A binder for gamma-L-glutamyl-butirosin B gamma-glutamyl cyclotransferase has to cover a site where greasy side chains, charged groups and exposed backbone lie close together on helices and loops. The chemical problem is to bury the nonpolar surface without leaving polar groups stripped of water and short of partners.

The target sequence: MRLPFFVYGTLRPGECNHDLFLRGRTVAEEAARLAGAVLYEGPGYPYAVEEDEGVVYGELVTAAPDAYDRLLAGLDRLEGYAPGDPANLYERVARPVTCGDGRVVRAWVYVAAPAVAADLRANGKPIEGGAWTAS

The starting design, a 76-residue minibinder: GKTIKELRSEFIDLMAEFRKKMYAKAPAPEFINIYQRAMRVADKLFKKAGDDEETRKDVRNLRAMMIFLFNYWLNQ

Every structure and every effect on binding described here comes from computation, not experiment. The binder meets the target with its first and third helices. Each trial mutates the working design, meaning the best one so far, and is judged against it.

Trial 1 changes R to H at position 19, in the binder's first helix, where the arginine rests against target Y45 and hydrogen bonds to the backbone of target L78. Should the binder carry this mutation, its predicted affinity falls. The model cannot place the variant reliably, so its contacts are unknown. Histidine, shorter and mostly neutral, may lack the reach or charge needed here. R19 stays.

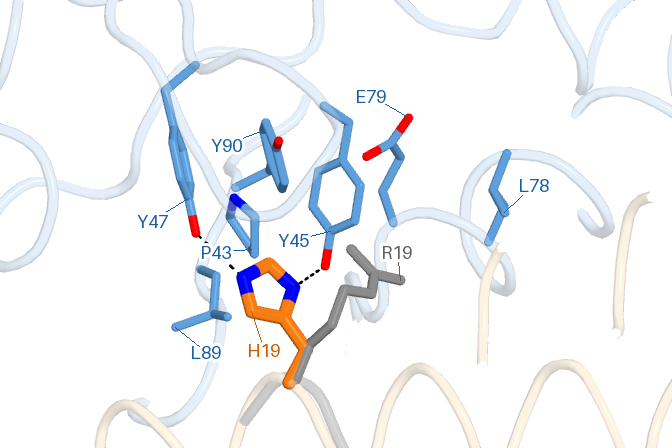
R to H at position 19 near target Y45, L78 and E79, with the old side chain gray, the new one orange and target residues blue. Each close-up shows one of several predicted models, with close polar atoms joined by dashes; the description keeps to bonds found in a majority of the models.

Trial 2 changes K to L at position 20. The lysine donates a hydrogen bond to the backbone of target G80 and lies against G80, A87 and L89 in that loop. The variant shows greatly reduced binding in the prediction. No dependable pose emerges, but leucine's side chain cannot supply that hydrogen bond, which may be part of the cost. K20 stays.

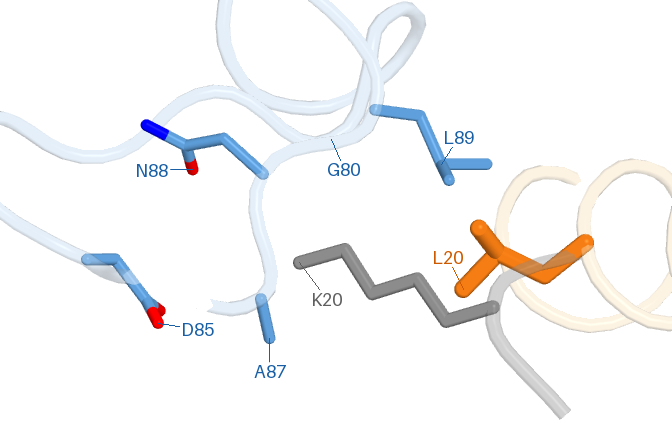
K to L at position 20, with target G80, A87 and L89.

Trial 3 changes Y to G at position 23, where the ring covers target L89 and V116. Carrying glycine, the binder is predicted to be far weaker than the working design. Its placement is uncertain. Glycine removes the whole side chain and tends to loosen helices, and either effect could matter. Y23 stays.

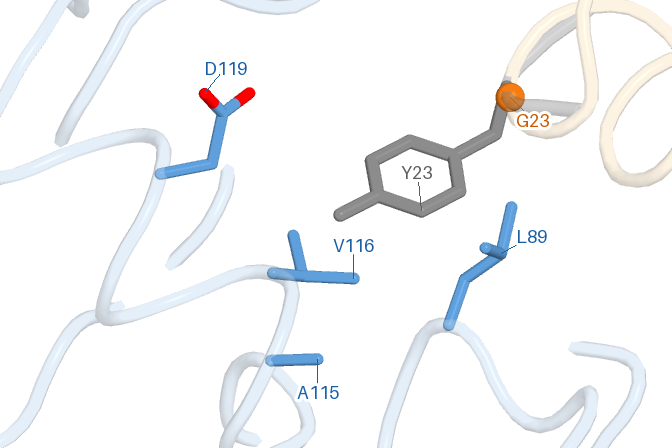
Y to G at position 23, laid onto the earlier design's pose, with target L89, A115, V116 and D119.

Trial 4 changes K to E at position 5, early in the first helix, where the lysine only grazes target R70. With this mutation, the modelled interaction is stronger than that of the working design. Glutamate also just brushes R70, so direct contacts do not explain the gain. Replacing a positive charge with a negative one near an arginine plausibly helps at a distance. E5 is carried forward.

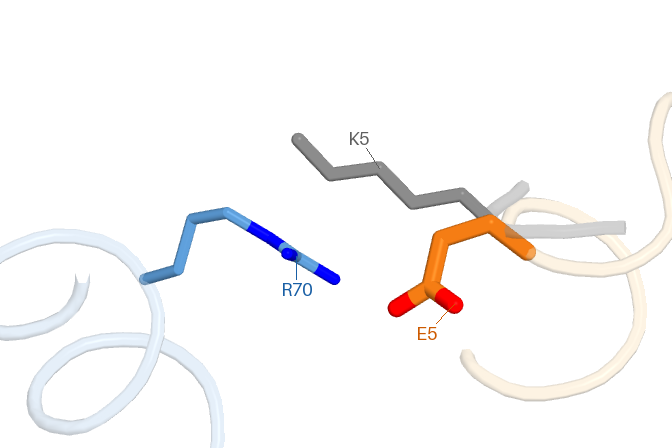
K to E at position 5, with target R70.

Trial 5 changes K to L at position 20, now alongside E5. The lysine still bonds to the backbone of target G80 and touches A87 and L89. Should the binder carry leucine here, its expected affinity drops steeply. Again there is no trustworthy pose. The same result in both backgrounds suggests that this loop suits a slender side chain with a charged tip. K20 is kept.

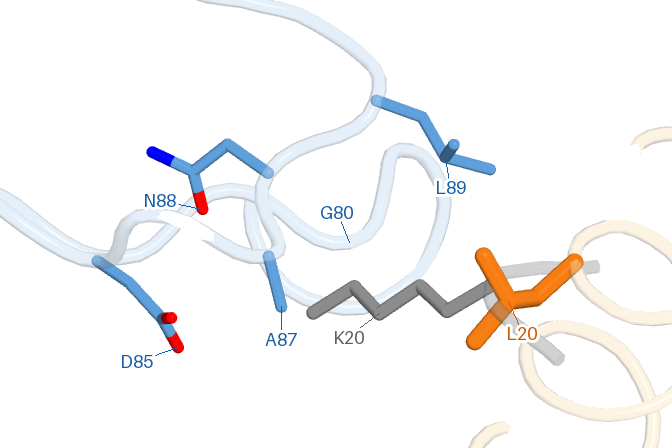
K to L at position 20, with target G80, D85, A87 and L89.

Trial 6 changes S to E at position 9, where the serine sits against R77 on a target helix. The variant shows improved computed binding. Glutamate keeps the contact and adds a salt bridge to R77, which already pairs with binder D13. Engaging this arginine more fully than serine can is the likely benefit. E9 joins the working design.

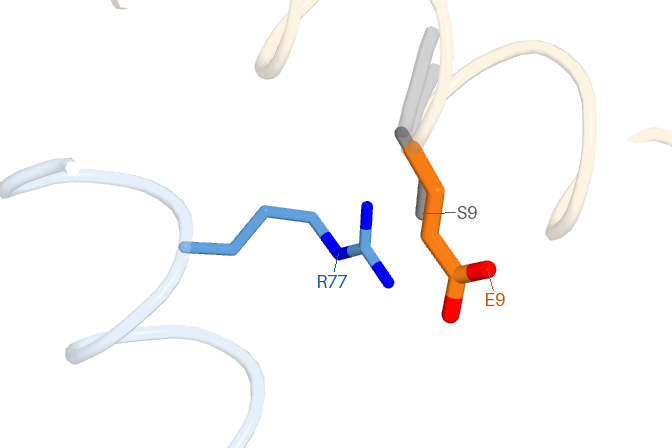
S to E at position 9, with target R77.

Trial 7 changes M to Q at position 65, in the third helix, where the methionine contacts target C16 and N17. Carrying glutamine, the binder is predicted to be much stronger than the working design. The new side chain stays against C16 and hydrogen bonds to N17. Glutamine is about as long as methionine, so it probably fills the same space while giving the target's amide a polar partner. Q65 is carried forward.

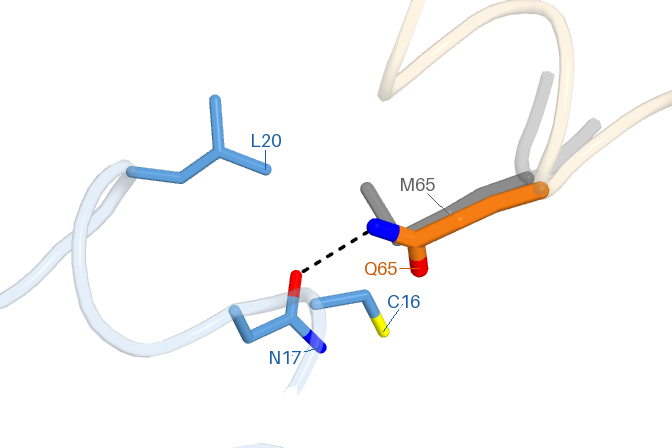
M to Q at position 65, with target C16, N17 and L20.

Trial 8 changes R to K at position 19, where the arginine meets target Y45 and the backbone of L78. With lysine, the modelled interaction roughly matches that of the working design. The Y45 contact survives and the backbone hydrogen bond goes. That bond therefore seems dispensable as long as the side chain remains long, flexible and positive. R19 is retained.

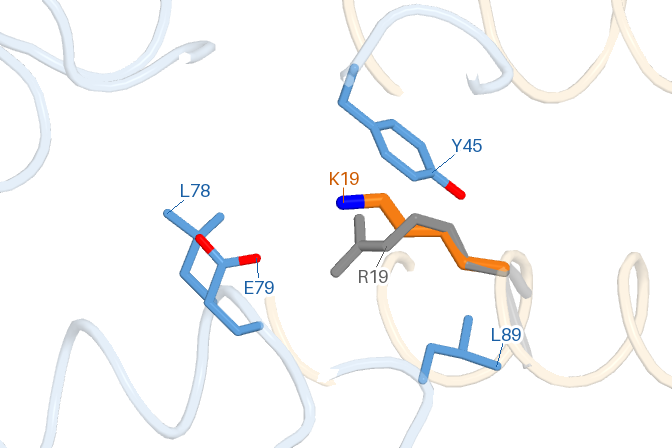
R to K at position 19, with target Y45, L78 and E79.

Trial 9 changes Y to F at position 23. In the working design, the tyrosine touches target L89, V116 and D119 and hydrogen bonds to D119 and the backbone of A115. Should the binder carry phenylalanine, its predicted affinity holds about steady. The ring contacts all four residues but makes neither hydrogen bond. Together with the glycine result, this suggests that the ring matters more than its hydroxyl. Y23 remains.

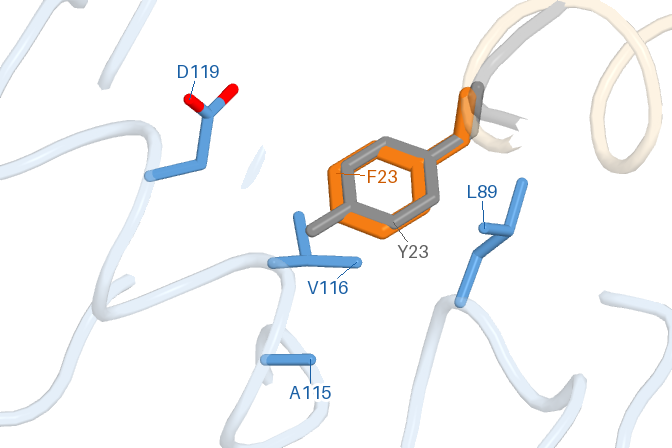
Y to F at position 23, with target L89, A115, V116 and D119.

Trial 10 changes M to R at position 22, where the methionine leans on P43 in a target loop. The variant shows essentially unchanged binding in the model. Arginine leans on P43 too, its aliphatic stem presumably standing in for methionine. M22 stays.

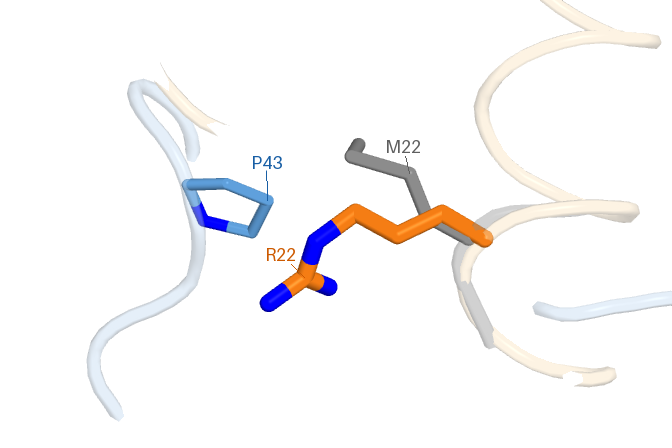
M to R at position 22, with target P43.

Trial 11 changes N to F at position 61, in the third helix. The asparagine hydrogen bonds to the backbone of target C16 and rests against target L20. Carrying phenylalanine, the binder is expected to be weaker than the working design. The ring only skims C16 and L20, so it appears to give up a hydrogen bond without gaining useful packing. N61 stays.

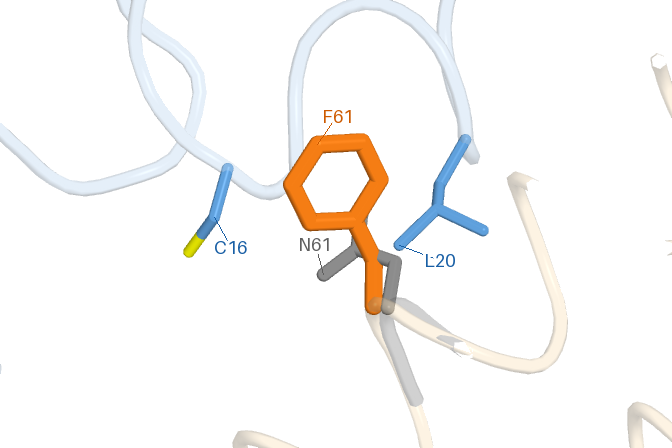
N to F at position 61, with target C16 and L20.

Trial 12 changes E to D at position 9, where the glutamate forms a salt bridge with target R77. With aspartate, the computed interaction is about as strong as that of the working design. Both contact and salt bridge persist, probably because the flexible arginine can meet a shorter acid. E9 is kept.

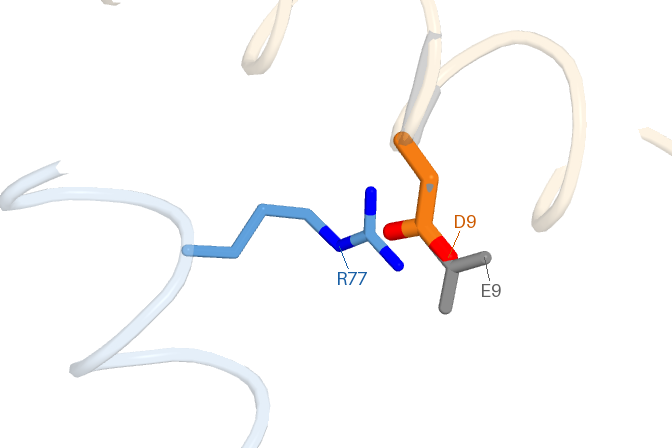
E to D at position 9, with target R77.

Trial 13 changes E to Y at position 9, replacing the same partner of target R77. Should the binder carry tyrosine, its predicted affinity stays about level. The salt bridge goes, but the ring lies against target F21, G74 and R77. Nearby, binder I12 gains contact with target L78, while binder D13 no longer packs against R77. Broader packing may compensate for the lost charge pair. E9 stays.

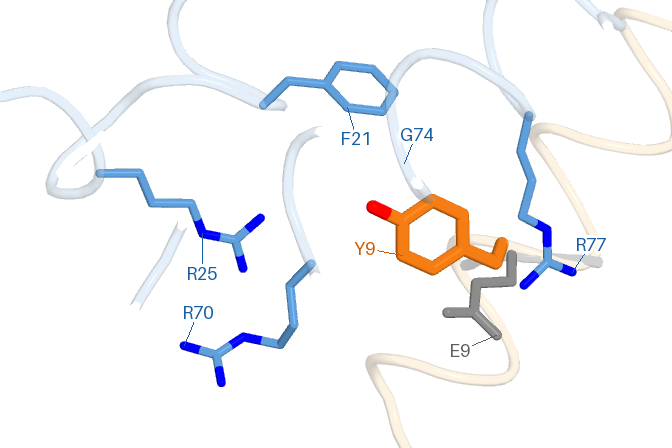
E to Y at position 9, with target F21, G74 and R77.

Trial 14 changes E to W at position 9, again starting from the glutamate paired with target R77. The variant shows reduced predicted binding. Tryptophan touches the same target residues as tyrosine, with the same changes at binder I12 and D13. In addition, I12 loses contact with target R77, and binder Y23 loses its hydrogen bond to target D119. The larger ring may nudge the first helix out of its best fit. E9 remains.

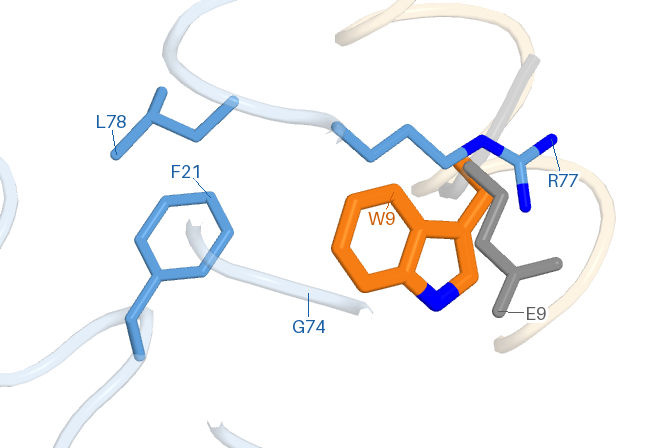
E to W at position 9, with target F21, G74, R77 and L78.

Trial 15 changes R to I at position 19, where the arginine reaches target Y45 and the backbone of L78. Carrying isoleucine, the binder is modelled as far weaker than the working design. Isoleucine contacts target Y45 and L89, but the L78 hydrogen bond is gone, as is the one between binder Y23 and target D119. Earlier variants tolerate losing each bond separately, so the missing charge or the short, branched shape is a likelier cause. R19 stays.

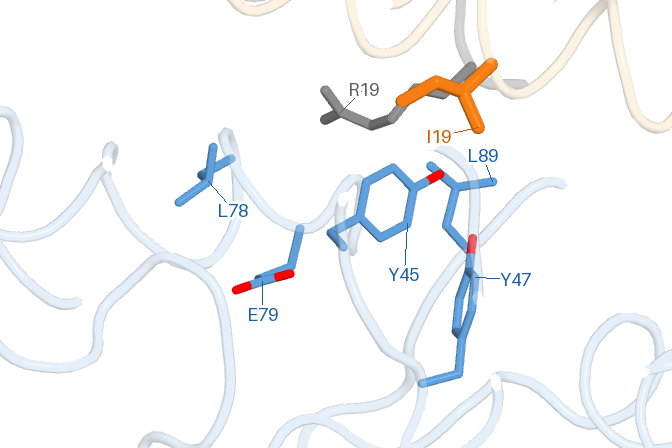
R to I at position 19, with target Y45, L78, E79 and L89.

Trial 16 changes R to K at position 8, where the arginine hydrogen bonds from the first helix to the backbone of target L20. With lysine, the predicted interaction is comparable to that of the working design. The bond disappears and the lysine sits near the like charge of target R23. These contacts do not explain the tolerance. R8 is kept.

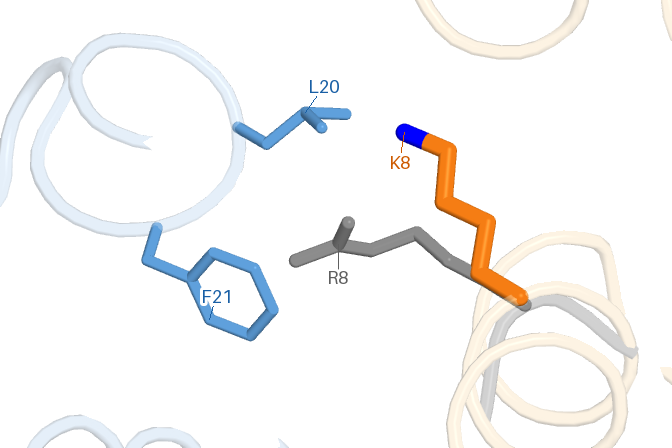
R to K at position 8, with target L20 and F21.

Trial 17 changes E to R at position 54, in the third helix, where the glutamate forms a salt bridge with target R23. Should the binder carry this charge reversal, its computed affinity hardly moves. The arginine still lies against R23, now positive beside positive. Water may screen this pair enough that its charges count for little. E54 stays.

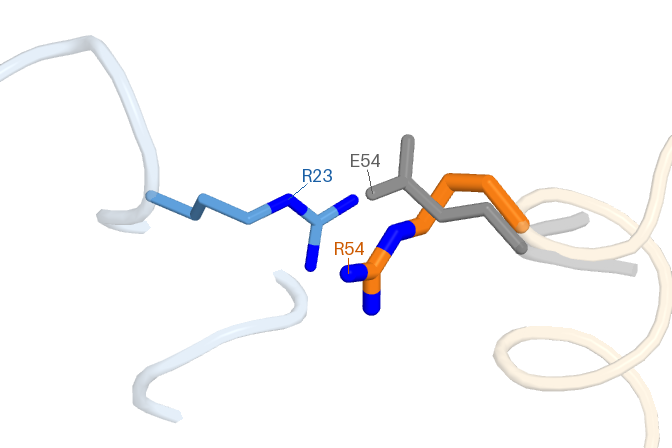
E to R at position 54, with target R23.

The best design overall combines K to E at position 5, S to E at position 9 and M to Q at position 65, and it is predicted to bind far more strongly than the start, in a confidently modelled complex.

Its sequence: GKTIEELREEFIDLMAEFRKKMYAKAPAPEFINIYQRAMRVADKLFKKAGDDEETRKDVRNLRAQMIFLFNYWLNQ

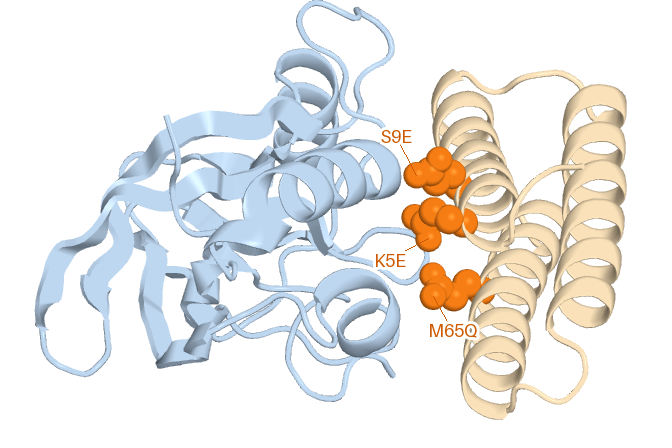
The whole final complex, with the target pale blue, the binder pale orange and the side chains that differ from the start as orange spheres.

The predictions favor an interface carried by binder positions 19, 20 and 23 on the first helix and 61 and 65 on the third. Position 19 suits a long, positive side chain, R or K, against target Y45. Position 20 suits lysine reaching the backbone of target G80, and position 23 an aromatic ring, Y or F, over target L89 and V116. Facing target C16 and N17, the hydrogen-bonding amides of N61 and Q65 are preferred. Position 5 does better with glutamate than lysine near target R70, and position 9 can engage target R77 with E, D or Y. Positions 8, 22 and 54 each tolerate the one replacement tried.

The predictions argue against histidine or isoleucine at 19, leucine at 20, glycine at 23, phenylalanine at 61 and methionine at 65. At position 9, they disfavor both the small serine and the bulky tryptophan.